The binder covered a largely hydrophobic, mostly helical surface of the target, a bacterial DUF4157 domain-containing protein, with charged side chains and loops around its edges.

Target: MTGAVPAALVASLLSVVHGYTGYPVPIDPPAVVLLPHAQLEAMACTHPCAVMGFAEPDGTIALDDTLRIGVDPAETSILVHELTHFLQRAAAHGAAATDCAAWLEREREAYDVQYRWLRDTAPNMREFSIRLARLGTHPMIPPCRPGQAAPADAPGIAPG

Starting 64-residue minibinder: QSRFYMYSNDEKFIKRLKKTLQEFAKEKNMSFVKKIKKTKDGSIIRHYTLKNKELDIHVIVRQN

A model of the two together, with the target as the first chain:
């Protein structure tokens, strides 16, 4: 189903990400839209991929329309990850990451915020979230390689 | 039900993830089921399910 995530939920999650990161929240929150998987693939990948969320440079966030945002905490945490990227870009005045190290640090932070939110919001998932955080985020993020754009193939989460 | 999506081409990480999930399932008295599927483009999708009466956790890992 195509649609939009309610603005009140987006504002609530932005406030939480601000609390974890200290990044200022811009006056205009991002539009968050739900799109069919095929459309996400076309935006995020050069071949078929399992992307579930994509943050555009203009601030629009696109999520797979099968995600139960606001219902399932683990699926909602994908939006938390993308909202972290939104605030990272706003704090950098819209700039995308310019090299592998900058990109990896943005992803590490976004995963850290995602799992902190999940730990704090879903008590039944607290211990599991801690275990996932201990695995670290750097092995889950493919390294930058010559001639390769930021990894667009990350299942569930597009590169920020 | 809780769904976690991940991507990795790092075989050592995939082994660590599987071990971590198996240990967690054992500690919490959960069933642990692994399903592996190949996509048309040759990618591998690994679907781990950890379930007991309180939790229904799905971890989906794509490997190209």
């Amino acid at each position: 189903m195509t649609g939009a995530v309610p603005a009140a939920l987006v504002a609530s999650l932005l406030s939480v990400v601000h609390g974890y990161t200290g990044y200022p929240v811009p006056i205009d929150p991002p539009a968050v839209v739900l799109l069919p998987h095929a459309q996400l693939e076309a935006m995020a990948c050069t071949h078929p991929c399992a992307v579930m969320g994509f943050a555009e440079p203009d601030g629009t966030i696109a999520l797979d329309d099968t995600l139960r945002i606001g219902v399932d905490p683990a699926e909602t945490s994908i939006l938390v990850h993308e909202l972290t990227h939104f605030l990272q870009r706003a704090a950098a005045h819209g700039a995308a990451a310019t090299d592998c190290a900058a990109w990896l640090e943005r992803e590490r932070e976004a995963y850290d915020v995602q799992y902190r939110w999940l730990r704090d919001t879903a008590p039944n998932m607290r211990e599991f979230s801690i275990r996932l955080a201990r695995l670290g985020t750097h092995p889950m993020i493919p390294p930058c390689r010559p001639g390769q754009a930021a990894p667009a193939d990350a299942p569930g989460i597009a590169p920020g | 039900q809780s769904r976690f999506y991940m991507y990795s081409n790092d075989e050592k990480f995939i082994k660590r993830l599987k071990k971590t999930l198996q240990e967690f399932a054992k500690e919490k008295n959960m069933s642990f089921v692994k399903k592996i599927k190949k996509t048309k483009d040759g990618s591998i999708i690994r679907h781990y399910t950890l379930k007991n009466k309180e939790l229904d956790i799905h971890v989906i890992v794509r490997q190209n």

The binder's first strand ran across target M52, L118, M125 and L132, while its helix lay along target F128, R131 and L135. All structures and effects described here were computed, with none measured experimentally. Each mutant of the binder was compared with the baseline, the best design up to that point.

## E23S+F24L+L55Q

When E23S+F24L+L55Q was modeled, the complex was strongly destabilized, with no reliable binding pose. Binder F24 had rested on target E127 and F128, and binder L55 on target N124, while binder E23 only grazed target R131. Losing the ring or the leucine may have mattered, but their effects could not be separated.

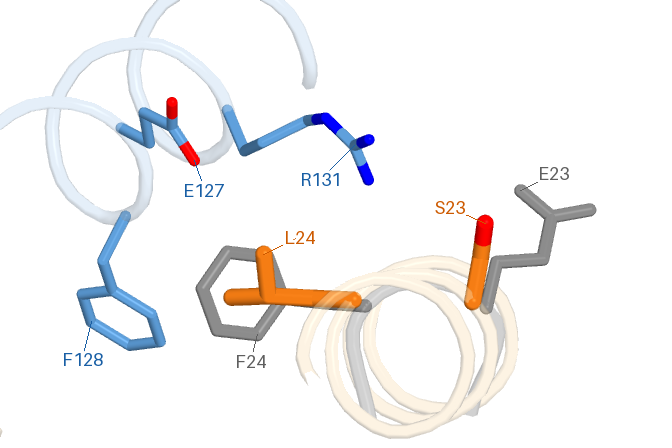
F24L and E23S near target E127, F128 and R131, with old side chains gray, new ones orange and target residues blue. In every panel, a dashed line is a polar contact in that particular model; only those that persist from model to model count as bonds in the text.

## D10P+L17T+E27D

D10P+L17T+E27D was predicted to disfavor binding heavily and gave no dependable pose. Binder L17 had packed against target L135, binder E27 had formed a salt bridge with target R131, and binder D10 had brushed target P139. Both helix mutations shortened a contacting side chain, and proline restricts a loop, so any could have contributed.

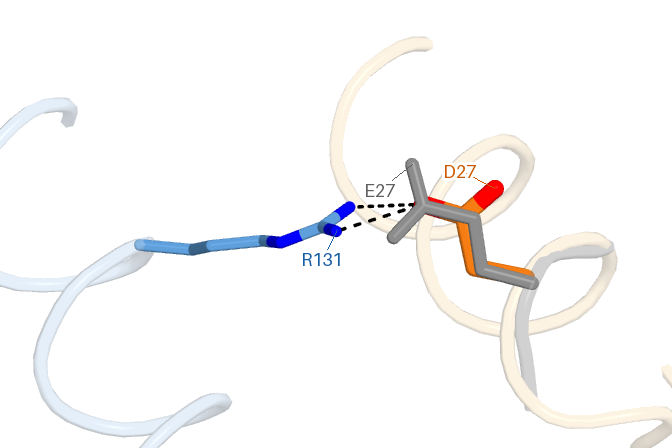
E27D beside target R131.

## F13I+L17R+F24Y

The computed verdict on F13I+L17R+F24Y was severely destabilizing, again without a credible pose. Binder F13 had covered target L135, P139 and M140. The mutant removed that ring, placed a charge at position 17 beside target L135 and added a hydroxyl at 24, altering three hydrophobic contacts at once.

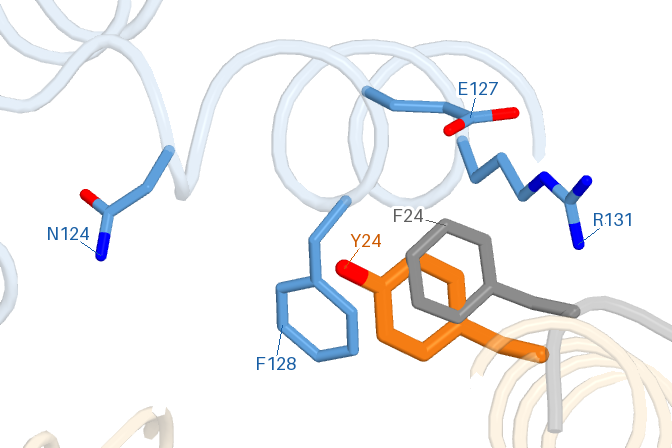
F24Y near target N124, E127, F128 and R131.

## L17K

Modeling L17K alone greatly destabilized the complex and left no trustworthy pose. Lysine probably could not replace the leucine against target L135, since burying a charge is costly. This suggested that the earlier polar substitutions at 17 had also hurt.

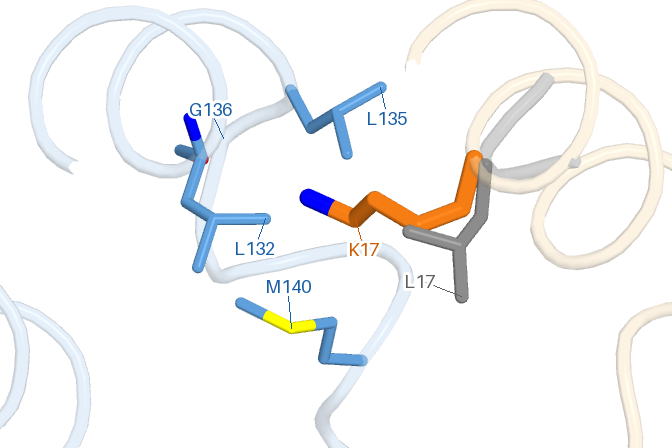
L17K laid onto the earlier design's pose, near target L132, L135, G136 and M140.

## F13Y+L50T+I57V

F13Y+L50T+I57V disfavored predicted binding. Binder Y13 kept target L135 but lost P139 and M140. The shorter V57 held target F128 but lost M125, and T50 gave up a marginal contact with target F128. Thinner hydrophobic packing was the likely shared cause.

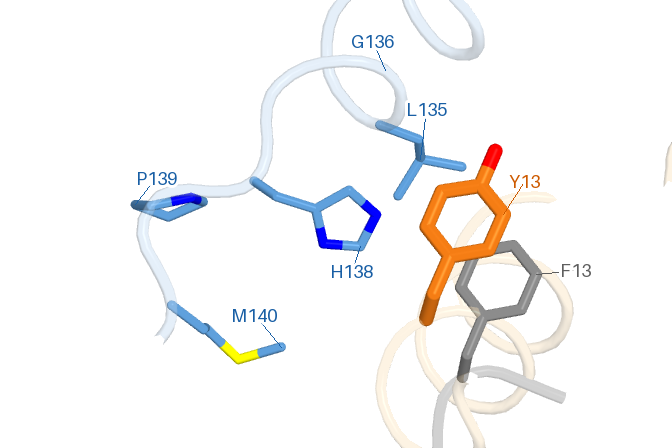
F13Y near target L135, G136, H138, P139 and M140.

## F4Y

F4Y was computed to be destabilizing. The new ring sat among the same target residues as the old one (A74, Y115, L118, M125, F128 and L132), although binder S2 lost target M125. The hydroxyl was probably a poor match for this hydrophobic pocket.

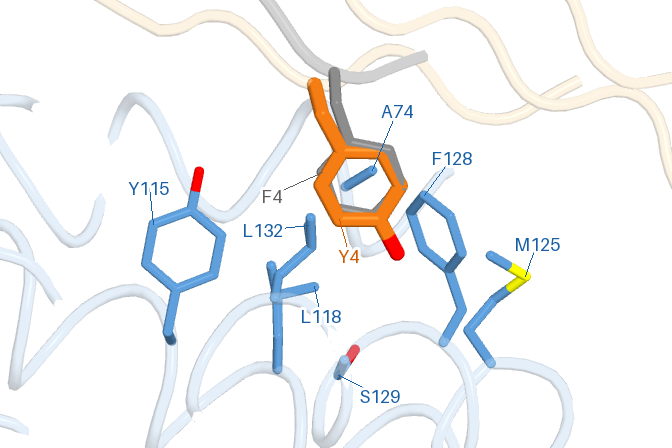
F4Y among target A74, Y115, L118, M125, F128, S129 and L132.

## F13W

When F13W was modeled, the complex was stabilized. Tryptophan kept target L135 and P139, gave up M140 and gained a hydrogen bond to the backbone of target G136. Its indole can both pack and donate a hydrogen bond, which probably suited this helix end. F13W entered the baseline.

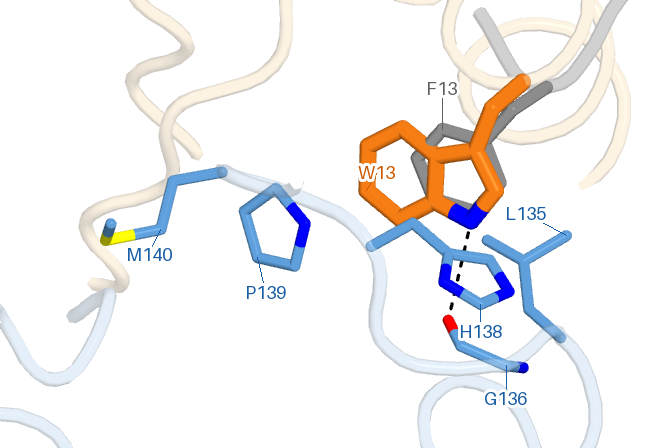
F13W near target L135, G136, H138, P139 and M140.

## Q1M

Q1M was predicted to disfavor binding. The binder's first residue gained a backbone hydrogen bond to target R68, while binder R3 picked up target T66 and binder F4 target Y115. However, R3 lost target D72 and E75, and binder S2 lost target M125. Those losses apparently outweighed the gains.

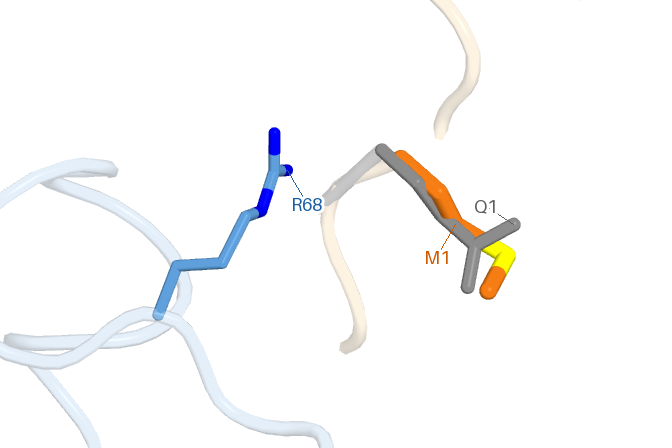
Q1M beside target R68, with the old binder laid onto the new pose.

## M6L

The predicted effect of M6L was stabilizing. In this baseline the methionine packed on target L132, whereas leucine packed on target M140. That exchange did not by itself explain the gain, though a less flexible side chain may have fitted better. M6L was carried forward alongside F13W.

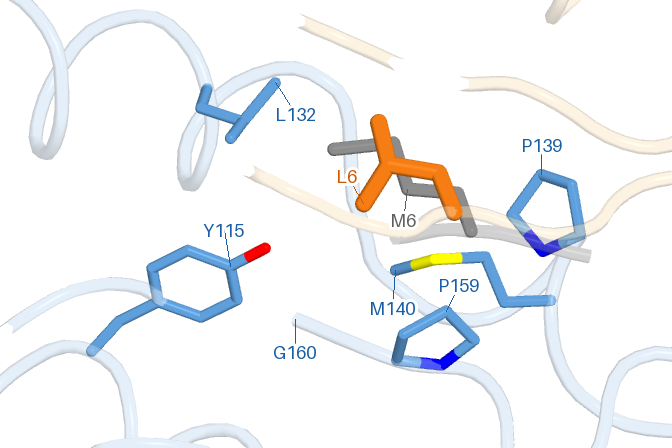
M6L near target Y115, L132, P139, M140, P159 and G160.

## R16K

With R16K, the modeled complex was essentially unaffected. Both side chains were positive and only skimmed target L135, so little was at stake. The baseline kept arginine.

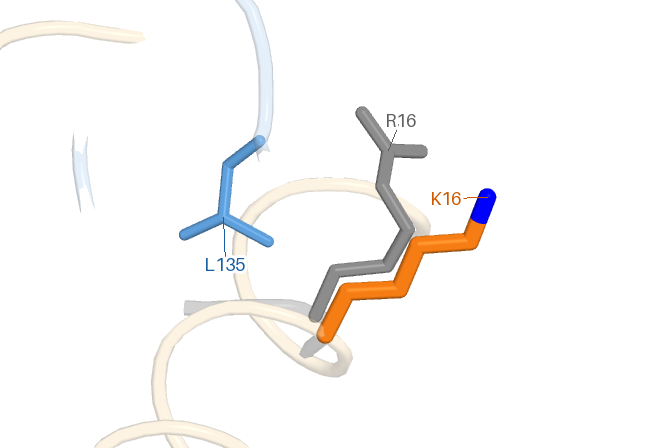
R16K beside target L135.

## S8M+F24W+D41L

S8M+F24W+D41L strongly disfavored binding in the prediction, yielding no convincing pose. Binder S8 had hydrogen-bonded to the backbone of target P139, which a methionine side chain could not reproduce. Binder F24 had lain against target E127, F128 and R131, and binder D41 against target P48. The lost bond and the added bulk were both plausible causes.

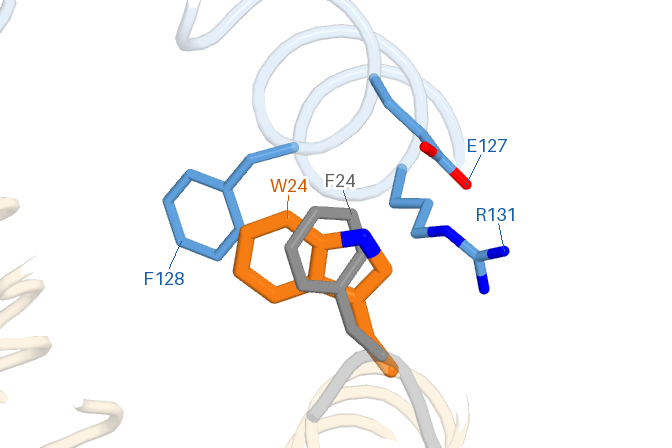
F24W near target E127, F128 and R131.

## E23D

E23D was computed to be about neutral and was not kept. The glutamate had no stable target contact, and the aspartate only grazed target R131, consistent with a peripheral position.

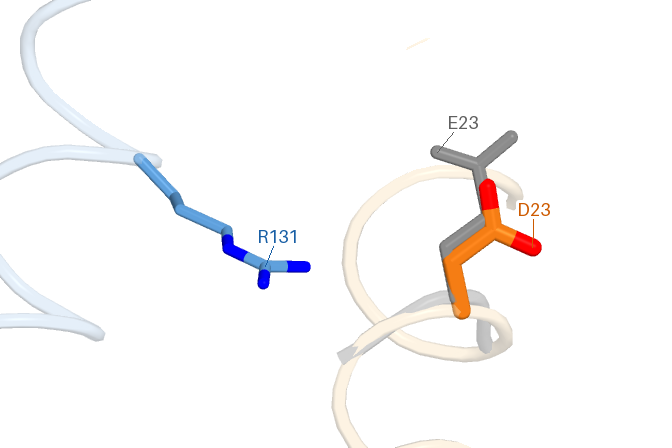
E23D beside target R131.

## R3Y

When R3Y was modeled, the complex was destabilized. Tyrosine still packed on target E75 and removed a like-charge pairing with target R68, and binder Y5 gained target I78. However, the backbone hydrogen bond to target D72 disappeared. Arginine probably suited the two nearby acidic residues better.

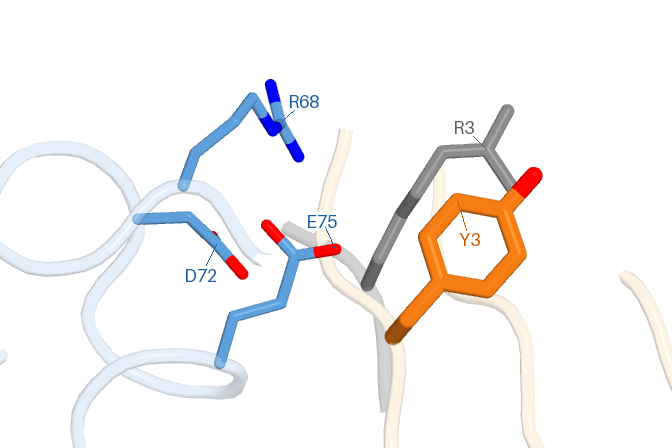
R3Y near target R68, D72 and E75.

## Y5W+K28E+L55N

Y5W+K28E+L55N was predicted to disfavor binding markedly. Binder W5 kept the tyrosine's contacts and added packing on target I78 and a hydrogen bond to target E75. Meanwhile, K28E broke the salt bridge to target E127, and binder N55 only brushed target N124 and M125. The charge reversal and looser packing were likelier causes than the tryptophan, though none was isolated.

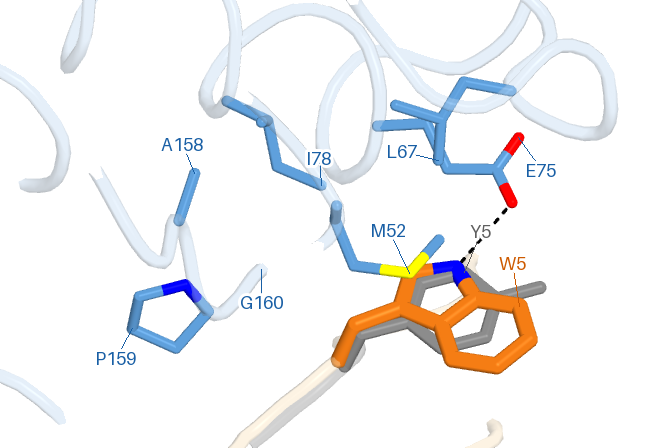
Y5W near target M52, L67, E75, I78, A158, P159 and G160.

## Q1M+S2H+Y5F

Q1M+S2H+Y5F was computed to be stabilizing, and all three mutations entered the baseline. Binder M1 retained a backbone bond to target R68, while H2 kept target M125 and added a hydrogen bond to target D72. Binder F5 lost a backbone bond to target G160 but packed on I78 as well as M52 and L67. Binder R3 gained a salt bridge with target E75 and a hydrogen bond to the T66 backbone, while binder I57 lost target M125. Since Q1M alone had hurt an earlier baseline, the gain may have come from its partners or from the combination.

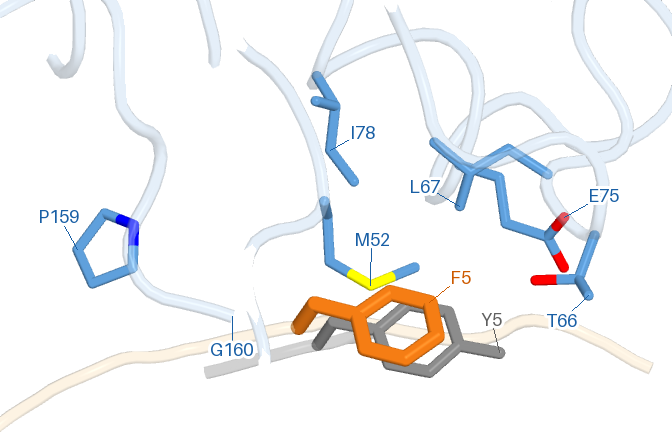
Y5F near target M52, T66, L67, E75, I78, P159 and G160.

## R3T+L21A+L50I

Modeling R3T+L21A+L50I sharply destabilized the complex. Binder T3 still touched target E75 but lost the salt bridge and the bonds to target T66 and D72. Binder A21 scarcely reached target F128, which the leucine had packed against. New contacts from binder I50 to target F128 and binder I57 to target M125 evidently did not compensate.

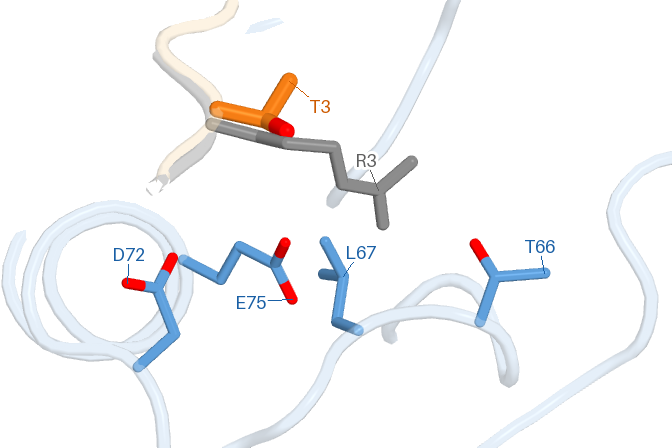
R3T near target T66, L67, D72 and E75.

## F4W+F24H+E27L

F4W+F24H+E27L had a roughly neutral influence on predicted binding and was not kept. Binder W4 filled the same pocket, also reaching target Y115 and S129, and binder I57 regained target M125. Binder H24 preserved the old packing and hydrogen-bonded to target R131. E27L removed both the salt bridge to target R131 and a like-charge pairing with target E127. Gains and losses may have cancelled.

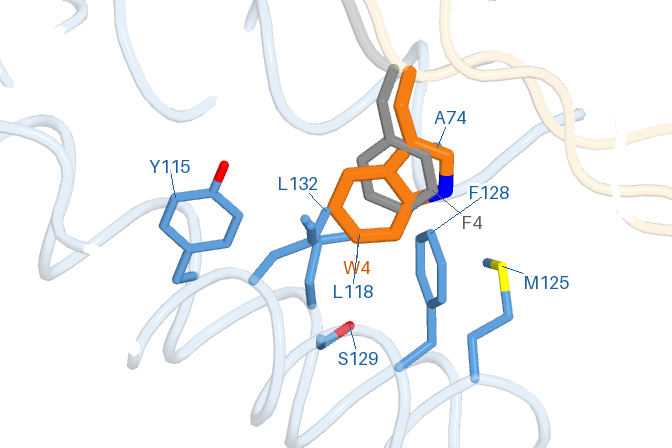
F4W among target A74, Y115, L118, M125, F128, S129 and L132.

## Final design and target preferences

The best design carried Q1M+S2H+Y5F+M6L+F13W. It was predicted to bind far better than the starting design, with a confidently modeled interface.

Final binder: MHRFFLYSNDEKWIKRLKKTLQEFAKEKNMSFVKKIKKTKDGSIIRHYTLKNKELDIHVIVRQN

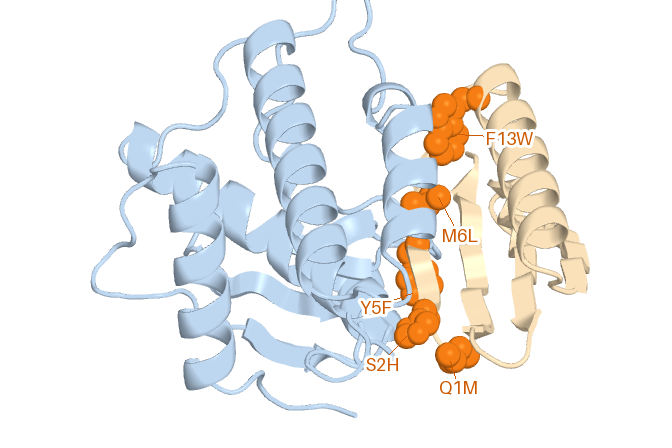
The final complex, with the target pale blue, the binder pale orange and the side chains that differ from the start as orange spheres.

The predictions favored a hydrophobic center on the binder's first strand: F4 in the pocket around target L118, M125, F128 and L132, an aromatic at 5 against target M52, L67 and I78, and L6 against target M140. On the binder's helix, they favored W13, which both packed and bonded to the target backbone near G136, and L17 against target L135. Target F128 was covered by binder L21, F24, I57 and V59.

At the edges, the favored design paired binder H2 with target D72, binder R3 with target E75, binder S8 with the target P139 backbone and binder K28 with target E127. Binder positions 16 and 23 tolerated conservative changes.

The clearest things to avoid, according to the predictions, were lysine at 17 and tyrosine at 3 or 4. Trimming the side chains around target F128 and reversing the charge at 28 also looked unfavorable, although these were only tried alongside other mutations.